Target: cell wall assembly/cell proliferation coordinating protein (KNR4-like), from the Terrabacteria group.

Target sequence: MPRLPSPFTDAPAFEPPPTDALIASIEAELGLRLPPAYIALSRLHNGGHVARNAHPAPTPTTWAEDHVGITSIAAIGRTAPFSLCGPAGNTFWITVWGYPDIGLYFADCPSAGHDLIALDYRHGDEPSVVHVDQERDYQITPLAADFPSFIAGLIDDDTFDLD

Starting minibinder: SLSLKERYELIMRVNGRNESLEEEVKRIAKRIRELNPDGDEEENEKLIDDRVFAFFVTFGLYGSPEVEEDMEELKEMIREELR

Structure prediction before any mutation:
């Protein structure tokens, strides 16, 4: 059974490991079944900043020609600012910010909300991973077939030597 | 300590982006004008509050007492751009 390599930095997780009861409660509130790999990752490190902060993209976005940036993955929970049902959770991005209701916004980009990464549930309960670009009228760009493929596809940005 | 502008631009550079804070403020203001074409001041303040909240959450800065001045600084920059 393959395990996903952790995408996270050594910084603390955003929330404690989620209990089974919390996970069920989050899924009920969202009306979505979370990918088992997202749950498994979150039990080990529930939300956090990512060390591998880029993902290849097949077509250009406002932000780059061939990749998208990622800064963090949301906790499964309600308490951290960036958690799925917390203050800057899925409902905030859809109903307050105006992102299209295609599923679940679960990772952010280094743009202060001008682009996001989502699980795309428009085609069923086994979602793909997409980038959504507010600056191009919420253009949707496919990134990965599923959550495990997205995590495995994360790479370091070429500009990490700017320090 | 780094200013708001210095911190923002460092974060952008680390992530392979070359945005200035001033460019970000113009981007936020442009979106607010699109969402609030009548320019109602109360609605502008709500939209500003949401954008500033998101700004500090997505850079991992929200909830720190040190950021309250920075949050108000960013709000004022956006207000000025909307004038």
């Amino acid at each position: 059974m393959p395990r996903l390599p952790s995408p996270f930095t050594d910084a603390p997780a955003f929330e404690p490991p989620p209990t089974d009861a919390l996970i069920a409660s989050i899924e009920a509130e969202l009306g979505l079944r979370l990918p088992p790999a997202y749950i498994a990752l979150s039990r080990l490190h529930n939300g956090g900043h990512v060390a591998r902060n880029a993902h290849p993209a097949p077509t250009p976005t406002t932000w780059a020609e061939d990749h998208v940036g990622i800064t963090s993955i949301a906790a499964i929970g309600r308490t951290a600012p960036f958690s799925l049902c917390g203050p800057a959770g899925n409902t905030f991005w859809i109903t307050v910010w105006g992102y299209p209701d295609i599923g679940l916004y679960f990772a952010d980009c280094p743009s202060a909300g001008h682009d996001l990464i989502a699980l795309d549930y428009r085609h069923g309960d086994e979602p793909s991973v997409v980038h959504v670009d507010q600056e191009r009228d919420y253009q949707i760009t496919p990134l990965a077939a599923d959550f495990p493929s997205f995590i495995a596809g994360l790479i370091d940005d070429d500009t990490f030597d700017l320090d | 300590s780094l200013s708001l502008k210095e911190r923002y631009e460092l974060i952008m550079r680390v992530n392979g982006r070359n945005e200035s804070l001033e460019e970000e403020v113009k981007r936020i203001a442009k979106r607010i004008r699109e969402l609030n074409p009548d320019g109602d001041e109360e609605e502008n303040e709500k939209l500003i509050d949401d954008r500033v909240f998101a700004f500090f959450v997505t850079f991992g800065l929200y909830g720190s007492p040190e950021v309250e001045e920075d949050m108000e600084e960013l709000k004022e920059m956006i207000r000025e751009e909307l004038r």

All structures and changes in binding described here are computed, not measured.

## Candidate 1: R31I+R51M

Against the starting design, the first reference, R31I+R51M is predicted to give a far poorer binder. On binder helix 3, M51 keeps the arginine's packing against target W97 and adds V96, while position 31 on helix 2 only grazes the target before and after. The binder shifts, and its R17 loses a hydrogen bond to the target's P110 backbone. Trading charged residues for hydrophobic ones may disturb how it sits. The reference stays.

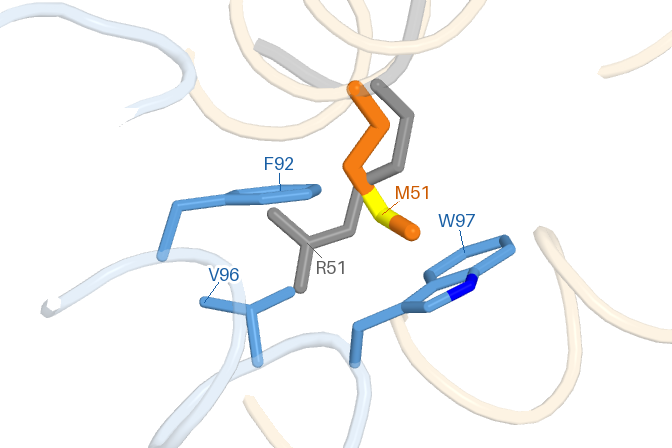
R51M near target F92, V96 and W97 (blue), with the old side chain (gray) overlaid on the pose of the new one (orange). These views use one predicted model apiece and draw its polar contacts as dashes; a bond that most other predictions lack is treated as absent in the text.

## Candidate 2: L10R+F59L

If L10R+F59L is applied, binding is expected to go up, and this becomes the reference. Binder F59 on helix 3 lies against target P110 and A112, whereas L59 touches only A112. Position 10 on helix 1 has no lasting target contact with either side chain. Leucine may fit more easily beside this target loop, but the contacts do not explain the gain.

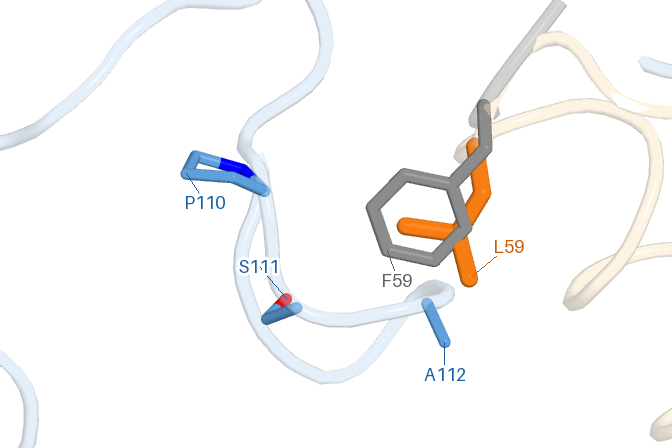
F59L beside target P110, S111 and A112.

## Candidate 3: N15Y+F53L

The N15Y+F53L mutations enhance predicted affinity, and both are carried forward. On binder helix 1, N15 rests only on target P110. Y15 also reaches target N53, G69 and I70 and hydrogen-bonds to the I70 backbone. On helix 3, L53 covers target P87, A88 and F92, as phenylalanine does. Tyrosine's broad ring and added bond are the likelier source of the gain, though neither mutation is tested alone.

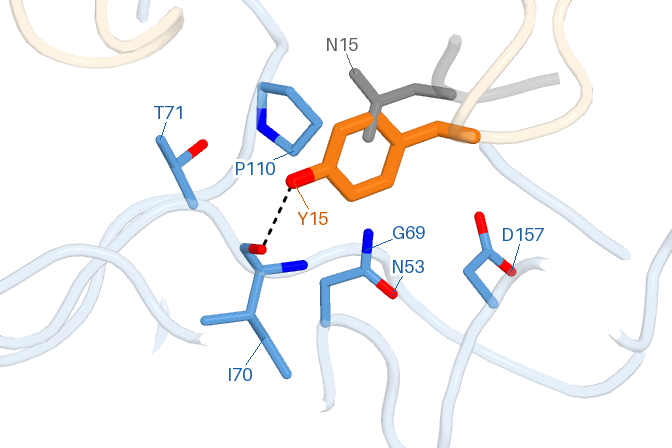
N15Y among target N53, G69, I70 and P110.

## Candidate 4: E24T+L53K

For E24T+L53K, the computed call is far worse, so neither is kept. Binder E24 on helix 2 hydrogen-bonds to target H114, but the shorter T24 merely brushes A112. Binder K53 stays on target F92 and bonds to the P87 backbone, giving up leucine's packing on P87 and A88. The lost bond and a charge on a nonpolar patch could both be costly.

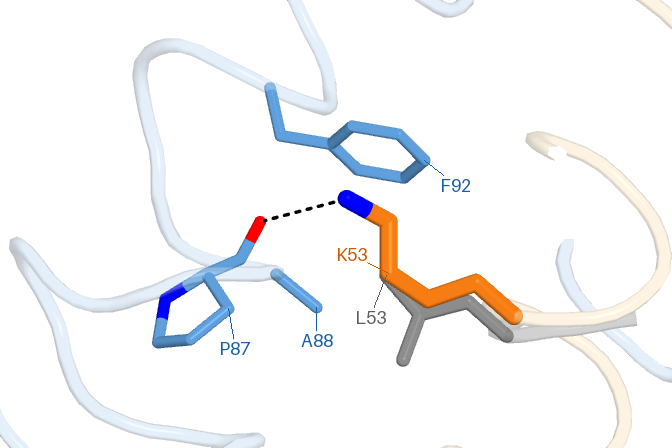
L53K beside target P87, A88 and F92.

## Candidate 5: R17K+E24Q

Against the reference, R17K+E24Q is predicted to make a better binder, which takes over as the reference. In the loop after binder helix 1, K17 retains arginine's packing and backbone hydrogen bond with target W63, but drops the bond to T62. Binder Q24 bonds to target H114 just as glutamate does, suggesting that this contact needs no charge. No new contact accounts for the improvement.

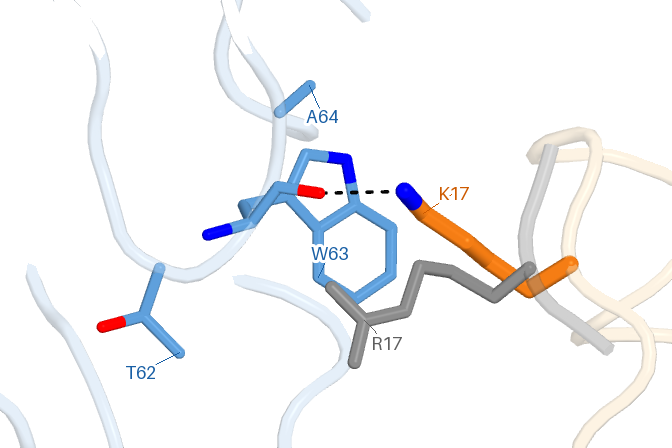
R17K next to target T62, W63 and A64.

## Candidate 6: R27K+D50N

With R27K+D50N applied, modelled binding stays about flat, and the reference is retained. Binder position 27 on helix 2 skims target H114 as either arginine or lysine. On helix 3, N50 sits against target F92 and V96 like the similarly shaped aspartate, so the negative charge there appears dispensable.

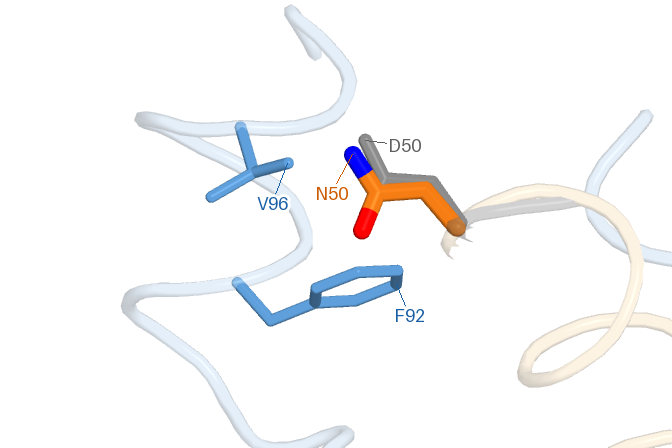
D50N beside target F92 and V96.

## Candidate 7: D50L+F55L

The D50L+F55L pair reduces predicted affinity and is dropped. On helix 3, binder position 50 keeps target F92 but exchanges V96 for P87, while position 55 remains on A112. The binder moves, and despite new contacts from helix 2, its Y15 loses target G69 and the bond to I70. Altered packing on one helix may therefore unsettle another.

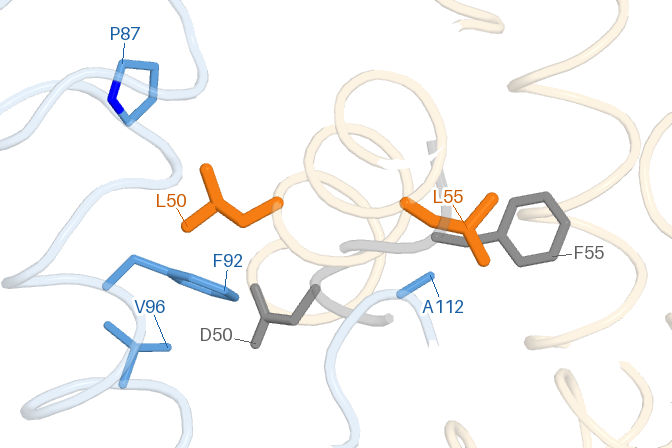
D50L+F55L with target P87, F92, V96 and A112.

## Candidate 8: R13K+T58K

The prediction for R13K+T58K is far worse, and the reference stands. Binder position 13 on helix 1 has no steady target partner either way. On helix 3, T58 nestles against target W93 and D108 and bonds to the A112 backbone. K58 loses that bond but adds a salt bridge to target D108, a bond to the D115 backbone and more packing. A long, charged side chain in this space may cost more than those contacts repay.

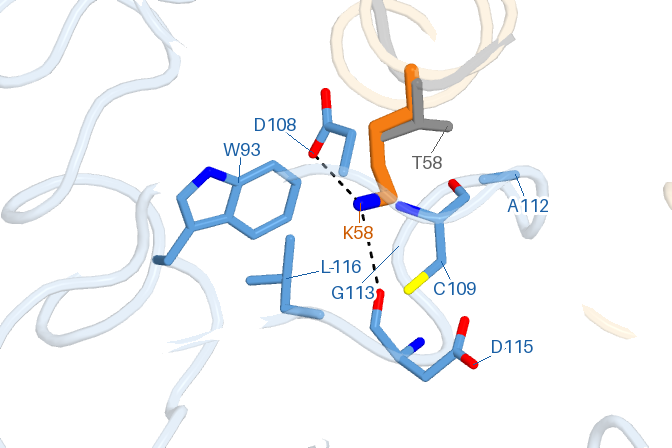
T58K among target W93, D108, A112, G113 and D115.

## Candidate 9: V14N+Y15V

Compared with the reference, V14N+Y15V is predicted to leave a much poorer binder and is discarded. In the reference, binder Y15 spans target N53, W63, G69, I70 and P110. V15 reaches only W63 and lacks the bond to I70. Its neighbour at position 14 is marginal either way, so losing tyrosine is the more plausible cause.

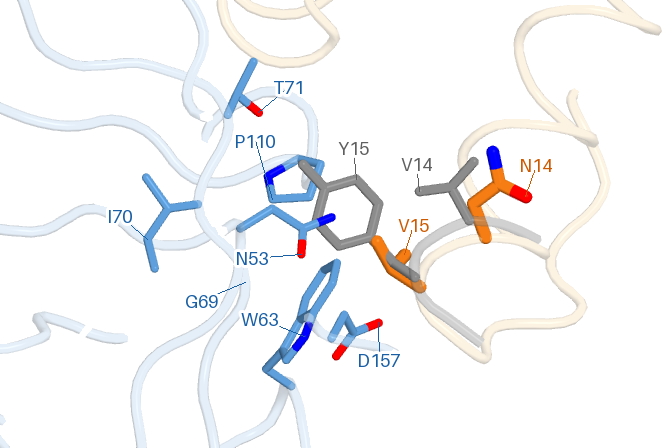
V14N+Y15V near target N53, W63, I70, P110 and D157.

## Candidate 10: R31Q+L59M

If R31Q+L59M is introduced, binding is expected to stay roughly level, so neither is adopted. Binder Q31 turns a glancing contact with target Q134 into a hydrogen bond, without evident net benefit. Binder M59 rests on target P110 as leucine does, suggesting that another flexible, nonpolar side chain is tolerated.

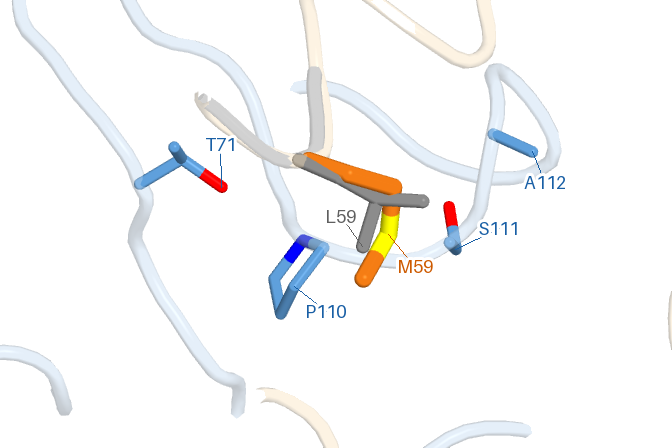
L59M beside target T71, P110 and A112.

## Candidate 11: Y15H+L59F

The Y15H+L59F mutations sharply reduce computed affinity and are not kept. Binder H15 preserves most of tyrosine's packing but loses target I70, including the backbone bond. Binder F59 still meets target P110, while Q24 loses its bond to target H114. A ring alone may be insufficient at position 15, although restoring phenylalanine at 59 could also contribute.

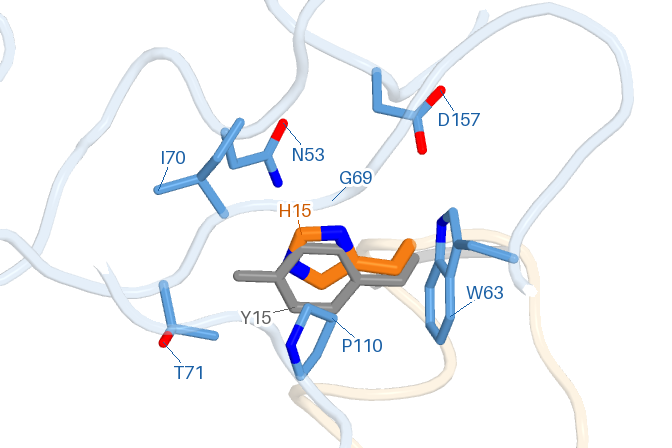
Y15H among target N53, W63, G69, I70 and P110.

## Candidate 12: M12Q+Y15G

For M12Q+Y15G, the predicted call is worse, leaving the reference in place. On helix 1, binder Q12 all but loses methionine's contact with target P110. Binder G15, with no side chain, only brushes target W63. Lost packing probably explains the decline, but not why it is milder than with the valine or histidine candidates.

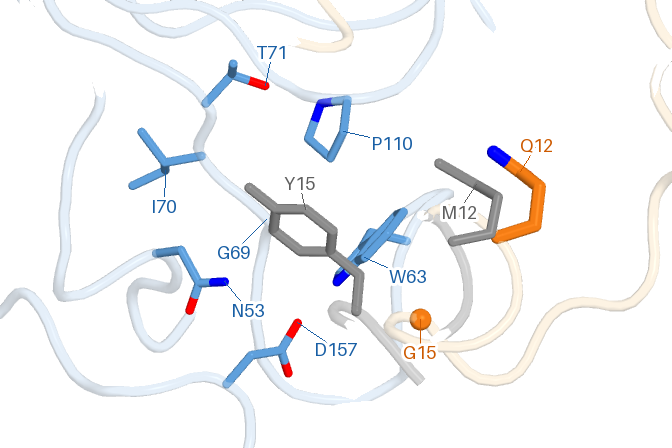
M12Q+Y15G near target N53, W63, I70 and P110.

## Candidate 13: V14Y+K17W

Against the reference, V14Y+K17W is predicted to yield a far poorer binder and is set aside. Binder Y14 gains packing and a hydrogen bond with target N53. Binder W17 keeps lysine's hold on target W63 and adds P110 and S111. Meanwhile, binder M12 and Y15 lose target P110 and W63, respectively, so the added rings may crowd out useful neighbours.

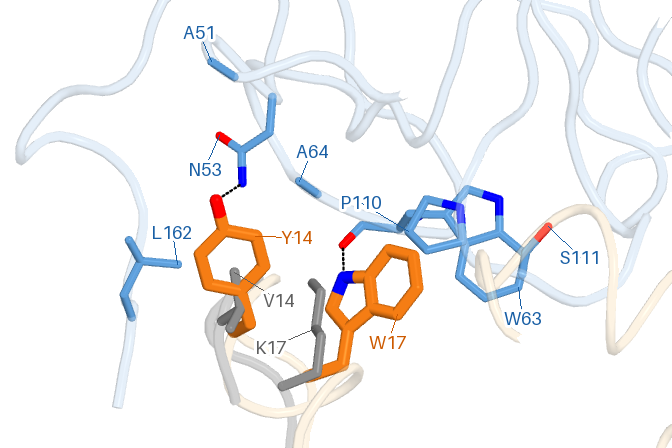
V14Y+K17W with target N53, W63, P110 and S111.

## Candidate 14: D50E+R51Y

With D50E+R51Y, predicted binding falls steeply, and the reference holds. Binder position 50 still lies on target F92 and V96, and position 51 on W97, so the contacts offer no clear explanation. Both candidates replacing R51 fare badly, hinting that a positive charge suits the tryptophan ring, but each carries another mutation.

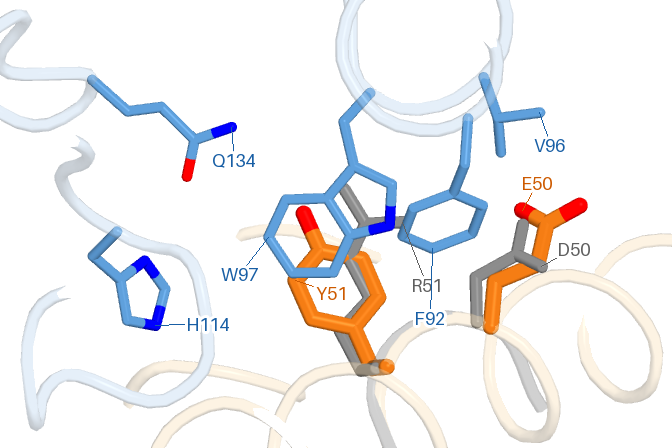
D50E+R51Y beside target F92, V96 and W97.

## Candidate 15: Y15L+T58A

The Y15L+T58A pair greatly reduces predicted affinity and is rejected. The binder cannot be placed reliably, so its new contacts are unknown. The side chains removed engage target I70 and P110 from position 15, and W93 and D108 from position 58. Losing both may leave too little to anchor the binder.

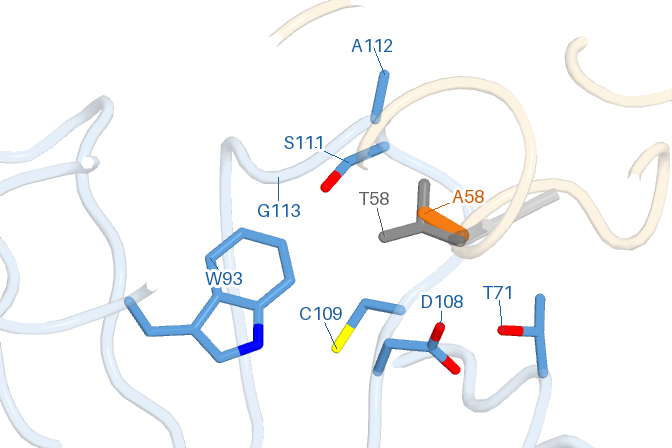
T58A with target T71, W93, D108 and A112.

## Candidate 16: Q24E+L59Q

The computed call on Q24E+L59Q is worse, and neither is retained. Binder E24 keeps the bond to target H114. Binder Q59 stays against target P110 and adds a hydrogen bond to its backbone. That bond may not repay taking a polar amide out of water, and the return to glutamate may also undo part of candidate 5's gain.

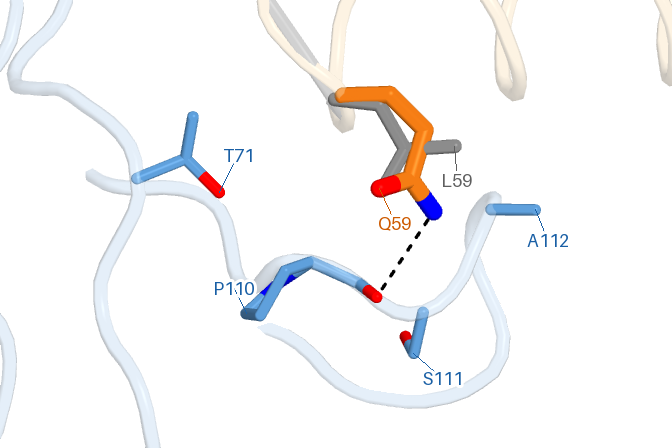
L59Q beside target T71, P110, S111 and A112.

## Overall best

Candidate 5 is the best design, predicted to bind far better than the start. It carries L10R+N15Y+R17K+E24Q+F53L+F59L.

Final sequence: SLSLKERYERIMRVYGKNESLEEQVKRIAKRIRELNPDGDEEENEKLIDDRVLAFFVTLGLYGSPEVEEDMEELKEMIREELR

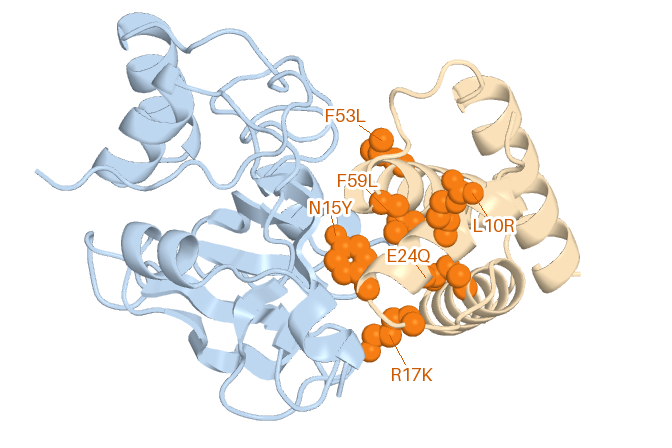
The final complex, with the target pale blue, the binder pale orange and side chains that differ from the start as orange spheres.

## What the target wants

Because mutations come in pairs, preferences at single positions are inferences. The predictions most consistently favor tyrosine at binder position 15, spanning target N53, W63, G69 and P110 and bonding to the I70 backbone. They also favor lysine at 17 against target W63, together with glutamine at 24, which reaches target H114.

Along binder helix 3, the favored pattern is aspartate or asparagine at 50, arginine at 51 on target W97, leucine at 53 on target A88 and F92, and compact threonine at 58 by target W93 and D108. Position 59 suits leucine or methionine against target P110.

The predictions argue against shrinking binder Y15, replacing R51, placing lysine at 53 or 58, or adding bulky rings at 14 and 17 together. Extra hydrogen bonds and salt bridges do not reliably improve modelled binding, which appears to depend more on side chains that fit without displacing their neighbours.